User: The target is the lactose-specific EIIA component of the PTS system, and the site is a mostly helical surface. The binder is an 89-residue minibinder.

Target sequence: MMATKEEISMVGFALVAYAGDARTAAVHALDAAEAGDFDKANELVEKAQQDINEAHNQQTQLLSQEAGGAEMDVTFIMVHGQDTLMTTMLLIDETRYMIRMFKRIKELENKQ

Starting binder: SFNFNPAGASREAADILRAAFLAAVQARLAGEFGGGPEQEFEQLMEVVRETLRDAVDDPDVSEETRELLRRLIEELDDDELAAFILALN

Folding the sequences together gives this model.
């Protein structure tokens, strides 16, 4: 089984597309948490996670081919897809921590 | 000479561009495109452009963002527009 340059480039596009949407959702989740709307914040974090899961599904198909012995050309678009995906996964992890911190700050403010 | 800077795009503009690109990728993954790789890229970028044109006409989008999107649609070819979007992150 062999992956073409076109197939690899389209996977790179998909990684950037899903990771980019996840970035948007994660930043909007932080906005919502800062405003005290934690239900919205959690909803948006889960949307971001769904985007990342889809990006992983696209990547897993190529990883399976390479593990099975297919040769893979590395394209600049694939490299950028990877860096976008990894940095966005980190952003989502940090977003989860920040939402918990906003919740604790709100709880402390309510205690007076 | 032309000089578009993705790092200078507002958050609103970047969000819209990312959403347009995702819509195009999703259409491709759903099997909506045909032909060979060159035809598929052209179709992908046409979905991007159609989505951006809708945003240009959307009164809820700021005028600054609509003007940027208008310029991107008018002044960039498909390779250049894709490169701009890919560089937003």
């Amino acid at each position: 089984m062999m992956a073409t340059k076109e197939e690899i480039s389209m996977v790179g596009f998909a990684l950037v597309a899903y990771a980019g949407d996840a970035r948007t959702a994660a930043v909007h989740a932080l906005d919502a948490a800062e405003a005290g709307d934690f239900d919205k914040a959690n909803e948006l974090v889960e949307k971001a996670q769904q985007d990342i899961n889809e990006a992983h599904n696209q990547q897993t198909q190529l990883l399976s081919q390479e593990a099975g012995g297919a040769e893979m050309d590395v394209t600049f678009i694939m490299v950028h897809g990877q860096d976008t995906l990894m940095t966005t996964m980190l952003l989502i992890d940090e977003t989860r921590y920040m939402i918990r911190m906003f919740k604790r700050i709100k709880e402390l403010e309510n205690k007076q | 000479s032309f000089n578009f800077n993705p790092a200078g795009a507002s958050r609103e503009a970047a969000d819209i561009l990312r959403a347009a690109f995702l819509a195009a990728v999703q259409a491709r993954l759903a099997g909506e495109f045909g032909g060979g790789p060159e035809q598929e890229f052209e179709q992908l970028m046409e979905v991007v452009r159609e989505t951006l044109r809708d945003a240009v006409d959307d009164p809820d989008v700021s005028e600054e963002t609509r003007e940027l999107l208008r310029r991107l649609i008018e002044e960039l070819d498909d390779d250049e527009l894709a490169a701009f979007i890919l560089a937003l992150n």

How do they meet?

Expert: The binder's first helix lies along the target from Met10 to Asp31. Its second and fourth helices both reach target Phe13, and the fourth also meets target Val16 and His80. All structures and binding outcomes here are computational estimates, and none has been measured.

User: The first round makes Asp15Phe and Arg28Tyr in the binder's first helix. What happens?

Expert: Asp15 hydrogen-bonds to target Thr24 and His28, while Arg28 rests against target Met10. Predicted affinity rises, making this the current lead. Phe15 covers target Thr24, Val27 and His28, Tyr28 stays on Met10, and binder Arg18 gains target Arg23. An aromatic ring may suit methionine better than a charged side chain does, but either substitution could be responsible.

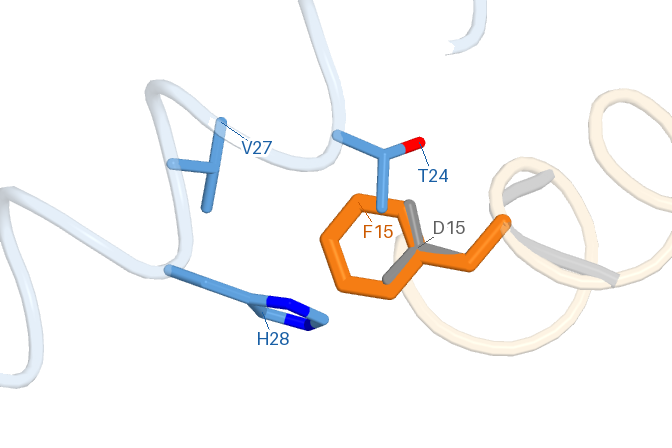
Asp15Phe beside target Thr24, Val27 and His28, with the old side chain gray, the new one orange and target residues blue. Only one of the repeated predictions is pictured each time, with dashes for its possible hydrogen bonds; the text goes by what most predictions agree on, which may be fewer bonds.

User: What about Leu22Met, Gln26Asp and Tyr28Gln?

Expert: Leu22 sits against target Ala17, Tyr18 and Asp21, Gln26 grazes Tyr18, and Tyr28 touches Met10. The calculation strongly disfavors the trio. No reliable arrangement emerges, so contacts cannot explain why.

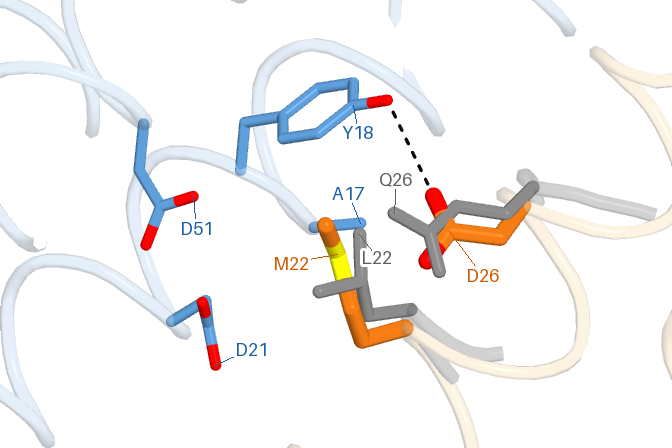
Leu22Met and Gln26Asp near target Ala17, Tyr18 and Asp21.

User: And Gln26Met with Leu86Tyr?

Expert: Gln26 skims target Tyr18. Leu86, in the fourth helix, contacts target Phe13 and Val16, with a backbone hydrogen bond to His80. Predicted affinity falls sharply, and the binder's placement is uncertain. Tyrosine may be too bulky here, though its effect is not isolated.

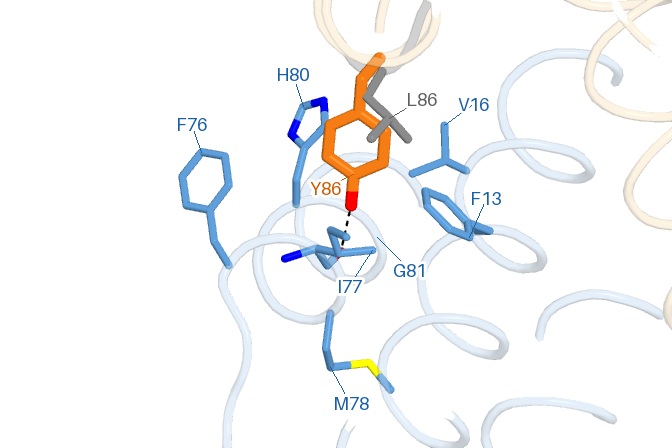
Leu86Tyr among target Phe13, Val16, Ile77 and His80.

User: How do Phe15Met, Tyr28Ala and Leu44Thr fare?

Expert: Phe15 spans target Thr24, Val27 and His28, while Tyr28 and second-helix Leu44 share target Met10. This set is disfavored by the calculation. Met15 keeps only Thr24, and Ala28 still touches Met10, but Thr44 loses steady contact. Binder Glu40 picks up Met10 as binder Leu29 leaves target Gln58. Reduced hydrophobic coverage is a plausible cause.

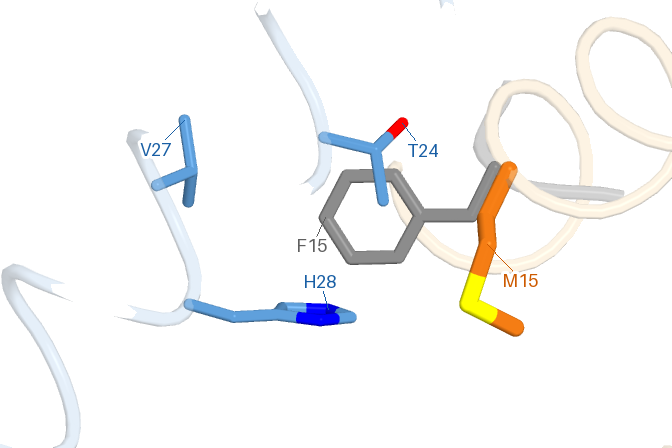
Phe15Met beside target Thr24, Val27 and His28.

User: What do Arg11Tyr, Leu22Ala and Tyr28Phe do?

Expert: Arg11 forms a salt bridge with target Asp31, Leu22 meets Ala17, Tyr18 and Asp21, and Tyr28 meets Met10. Predicted affinity falls steeply, with no dependable model of the complex. Removing both a charge partner and leucine's bulk may contribute.

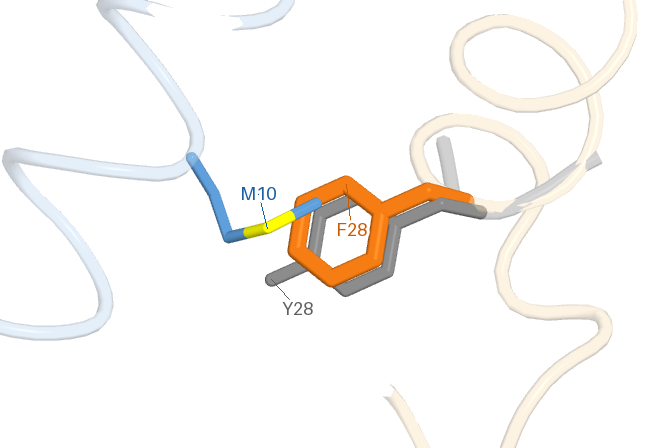
Tyr28Phe by target Met10, with the variant laid onto the earlier design's pose.

User: And Phe15Thr with Leu29Met?

Expert: Phe15 covers target Thr24, Val27 and His28, and Leu29, farther along the first helix, touches target Tyr18 and Gln58. The calculation disfavors the pair. Met29 keeps both partners, whereas Thr15 reaches only Thr24, so lost coverage may matter, though methionine could also fit less well.

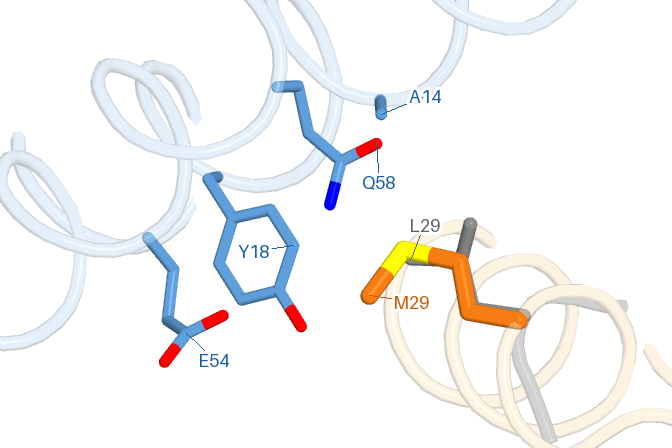
Leu29Met near target Tyr18 and Gln58.

User: What does Gln26Leu do alone?

Expert: Gln26 only brushes target Tyr18. Predicted affinity falls. Leu26 makes fuller contact with that ring, so the contacts do not explain the loss.

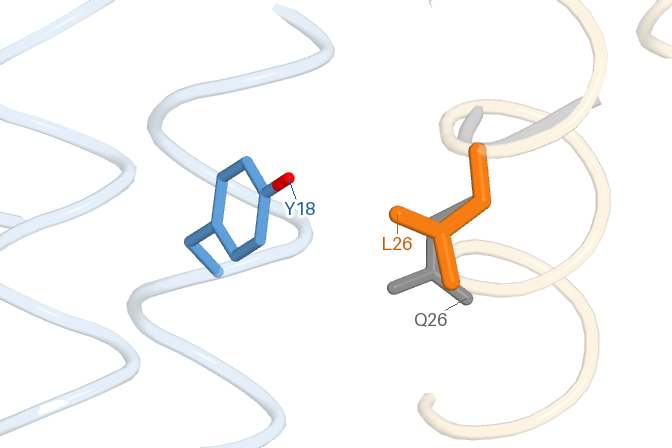
Gln26Leu beside target Tyr18.

User: How about Phe15Asp, Tyr28Lys and Asn89Gln?

Expert: Phe15 lies on target Thr24, Val27 and His28, Tyr28 lies on Met10, and the binder's terminal Asn89 hydrogen-bonds to target Thr84. The combination is disfavored by the calculation. Asp15 regains its original hydrogen bonds and Lys28 touches Met10. Gln89 loses Thr84 and merely grazes target Arg23, from which binder Arg18 withdraws. The missing rings or terminal hydrogen bond could account for it.

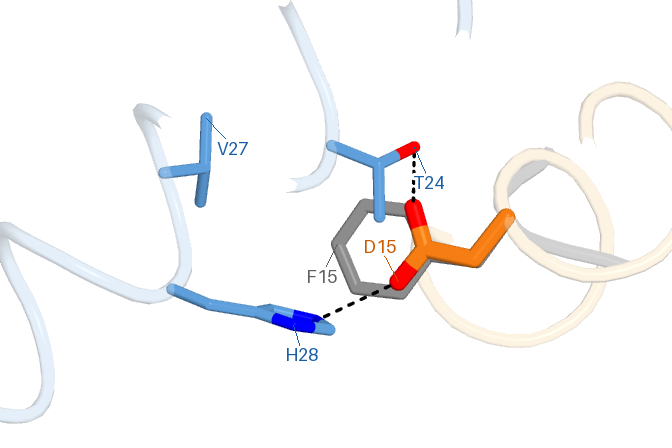
Phe15Asp facing target Thr24, Val27 and His28.

User: What follows from Leu22Arg and Asn89Tyr?

Expert: Leu22 contacts target Ala17, Tyr18 and Asp21, and Asn89 bonds to Thr84. There is a large fall in predicted affinity. Arg22 forms salt bridges with target Asp21 and Asp51, but leaves Ala17 and approaches the positive Lys47. Tyr89 meets target Val16, Ala17 and Gly20, with a backbone hydrogen bond to Arg23. Meanwhile, binder Arg11 loses its salt bridge and binder Phe15 loses target Thr24 and Val27, suggesting that the new interactions disturb the helix's seating.

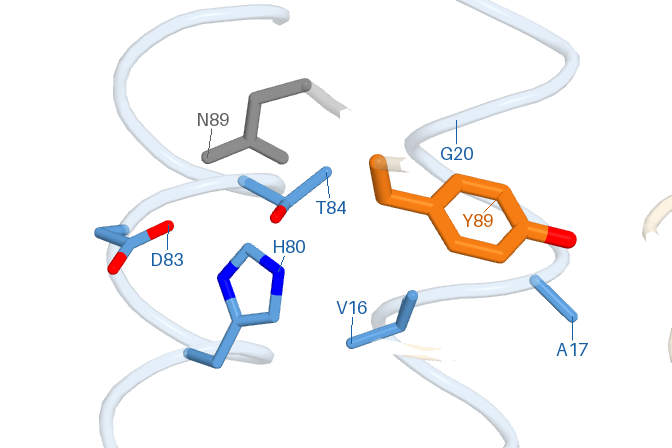
Asn89Tyr near target Val16, Ala17, Gly20 and Thr84.

User: And Phe15Asp, Glu40Leu and Leu86Val?

Expert: Phe15 covers target Thr24, Val27 and His28, second-helix Glu40 has no consistent partner, and Leu86 meets target Phe13, Val16 and His80. Predicted affinity rises, and all three substitutions join the current lead. Asp15 hydrogen-bonds to Thr24 and His28 again, and Leu40 reaches target Glu6, Glu7 and Met10. Val86 keeps the backbone bond and adds packing against target Ile77 and His80, while binder Leu44 gains Phe13. Broader nonpolar contact probably helps, though no single substitution can take the credit.

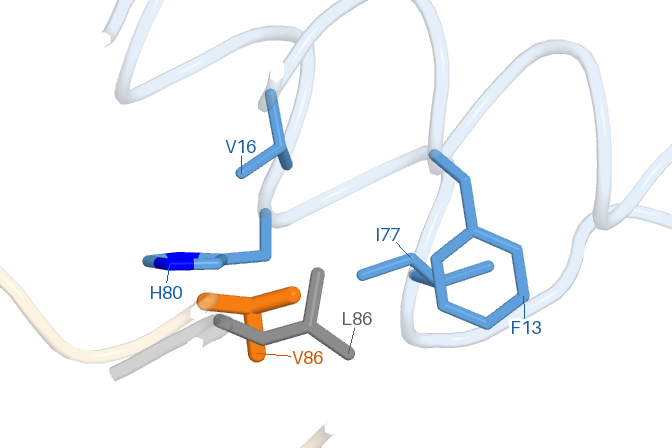
Leu86Val among target Phe13, Val16, Ile77 and His80.

User: What about Leu22Val?

Expert: Leu22 rests on target Ala17, Tyr18 and Asp21. The calculation strongly disfavors valine. It loses Tyr18, and binder Val25 loses target Phe13. The shorter side chain apparently lacks the necessary reach.

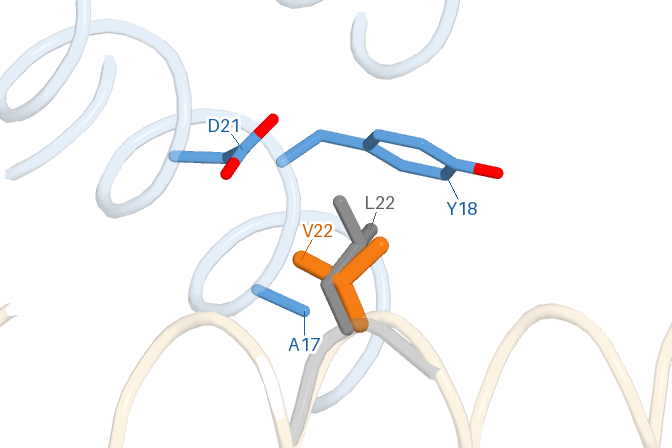
Leu22Val beside target Ala17, Tyr18 and Asp21.

User: And Leu29Ile?

Expert: Leu29 touches target Tyr18 and Gln58. Predicted affinity is essentially unchanged, so the current lead keeps leucine. Ile29 holds both partners, and binder Asn89 gains a hydrogen bond to the backbone of target Val16. Either isomer seems to fit.

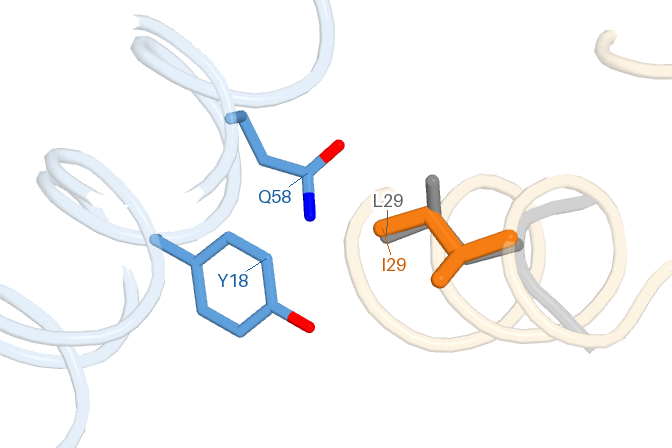
Leu29Ile beside target Tyr18 and Gln58.

User: How do Phe21Ala, Ile73Leu and Val86Phe fare?

Expert: First-helix Phe21 contacts target Phe13, Val16 and Ala17, third-helix Ile73 has no lasting target contact, and Val86 meets target Phe13, Val16, Ile77 and His80. Predicted affinity falls sharply. Ala21 retains only Ala17, and Phe86 loses its packing against His80 but keeps the backbone bond. Neighbors shift too, with binder Met45 replacing binder Phe41 on Phe13. A cavity at 21 or crowding at 86 could be responsible.

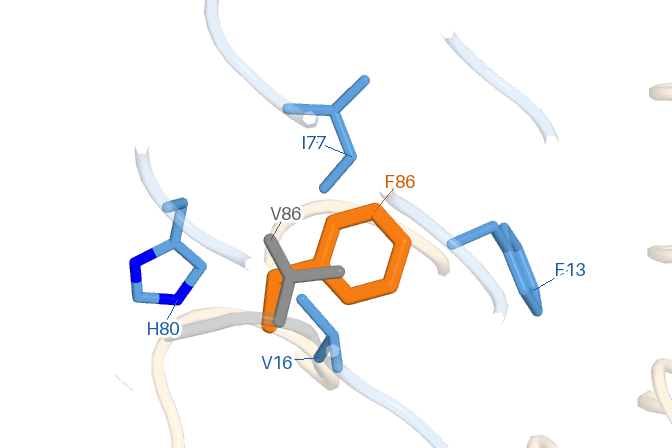
Val86Phe among target Phe13, Val16, Ile77 and His80.

User: What does Val25Phe do?

Expert: Val25, in the first helix, nestles against target Phe13, Ala14 and Ala17. The substitution is heavily disfavored by the calculation. Phe25 touches target Met10 and Ala14, giving up Phe13 and Ala17. The ring is probably too large for valine's space.

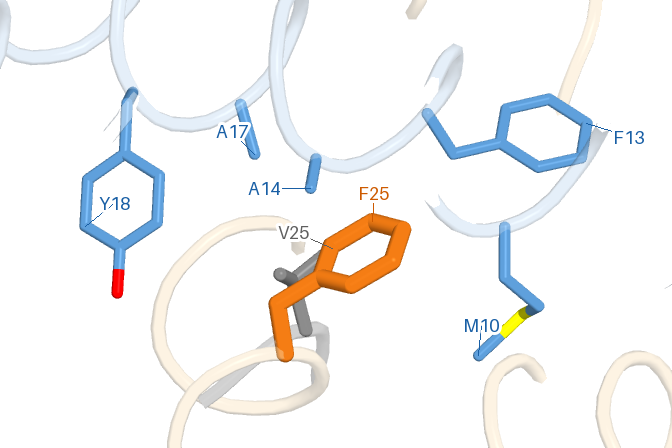
Val25Phe near target Met10, Phe13, Ala14 and Ala17.

User: And Phe21Leu together with Val25Phe?

Expert: Both original residues touch target Phe13 and Ala17, with Phe21 also on Val16 and Val25 on Ala14. Predicted affinity falls far below the current lead's. Leu21 contacts target Val16 and Ala17, while Phe25 meets target Met10, Ala14, Tyr18 and Gln58. Since Val25Phe alone does similar damage, it is the likely cause.

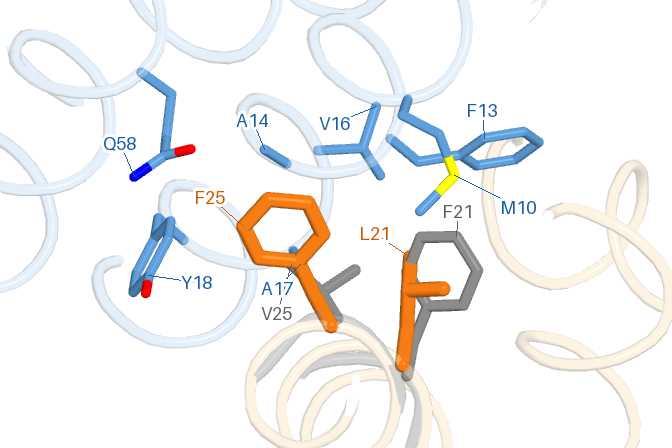
Val25Phe and Phe21Leu near target Phe13, Ala14, Val16 and Ala17.

User: What about Phe21Tyr with Tyr28Lys?

Expert: Phe21 sits on target Phe13, Val16 and Ala17, and Tyr28 on Met10. The calculation strongly disfavors this pair and cannot place the binder reliably. Burying a hydroxyl among nonpolar groups may be costly, but Lys28 could contribute too.

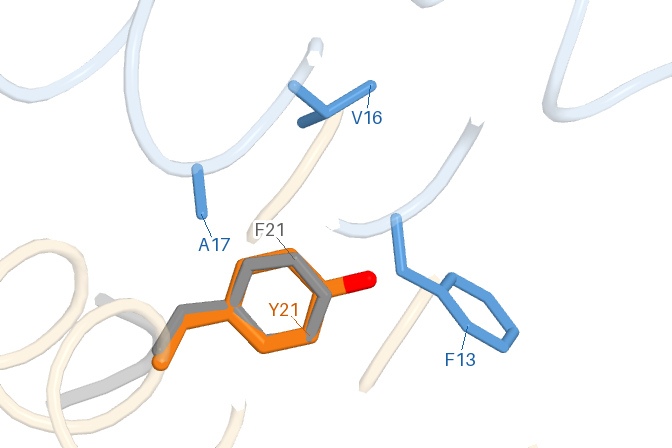
Phe21Tyr beside target Phe13, Val16 and Ala17.

User: And Phe21Leu alone?

Expert: Phe21 again starts against target Phe13, Val16 and Ala17. Leucine is favored by the calculation and enters the current lead. It keeps Val16 and Ala17 but loses Phe13, so contacts alone do not explain the gain. A somewhat smaller hydrophobic side chain may let the helices settle together more comfortably. The result also suggests that Val25Phe masked a useful substitution earlier.

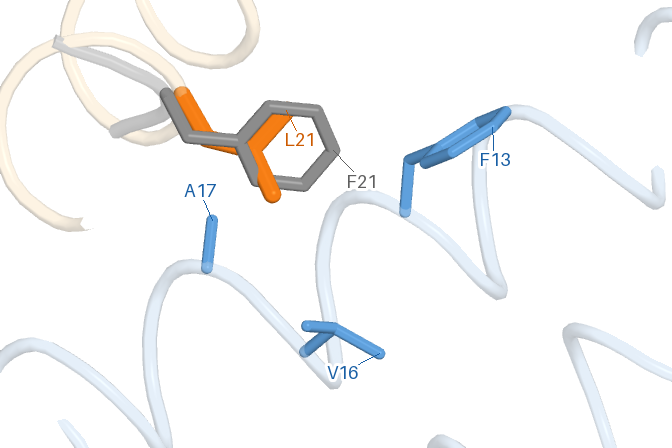
Phe21Leu beside target Phe13, Val16 and Ala17.

User: What does Leu22Ala do alone?

Expert: Leu22 lies across target Ala17, Tyr18 and Asp21. Predicted affinity falls steeply. Ala22 loses Tyr18 and scarcely reaches the other two, which supports the idea that this position needs leucine's length.

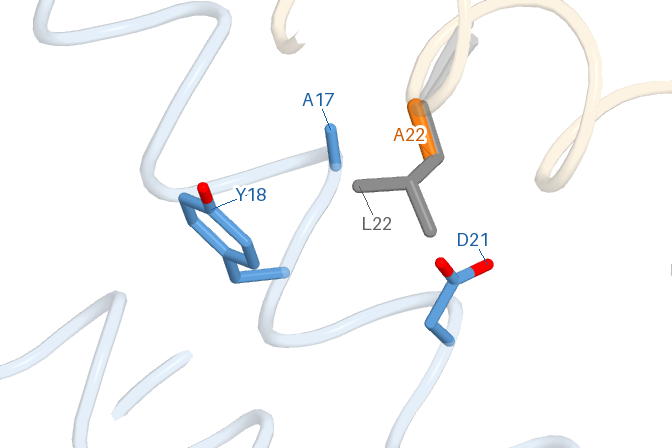
Leu22Ala beside target Ala17, Tyr18 and Asp21.

User: Which design comes out best overall?

Expert: It is the one carrying Phe21Leu, Arg28Tyr, Glu40Leu and Leu86Val, with position 15 back at aspartate. Its predicted affinity is far above the starting binder's, and its interface is modelled with confidence.

Final binder: SFNFNPAGASREAADILRAALLAAVQAYLAGEFGGGPEQLFEQLMEVVRETLRDAVDDPDVSEETRELLRRLIEELDDDELAAFIVALN

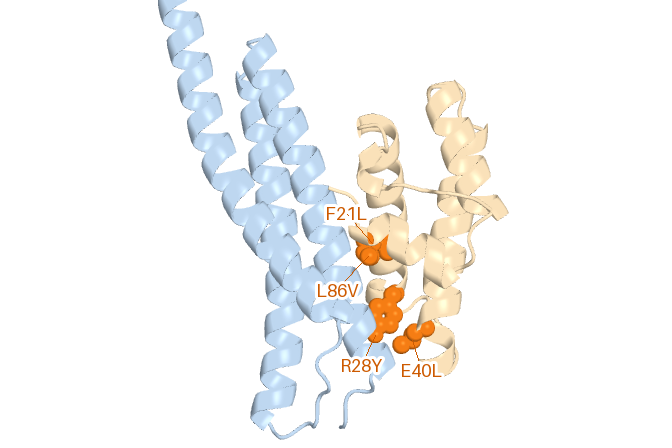
The whole final complex, with the target pale blue, the binder pale orange and side chains that differ from the start as orange spheres.

User: What does this target want from a binder?

Expert: The predictions favor closely sized aliphatic side chains against the target stretch from Phe13 to Asp21. Single substitutions give the clearest evidence: leucine over phenylalanine at binder position 21, leucine at 22 to reach target Tyr18, and compact valine at 25.

Around that core, they favor binder Tyr28, Leu40 and Leu44 on target Met10, and binder Val86 against target Phe13, Val16, Ile77 and His80, although that evidence comes from combined substitutions. At the polar end, binder Arg11 pairs with target Asp31, and binder Asp15 hydrogen-bonds to target Thr24 and His28. Binder position 29 accepts leucine or isoleucine.

The predictions disfavor shortening binder Leu22, placing phenylalanine at 25 or putting leucine at 26. Less certainly, they argue against arginine at 22, alanine or tyrosine at 21, and aromatic rings at 86. On this surface, they favor a side chain that fits its space over one that simply adds contacts.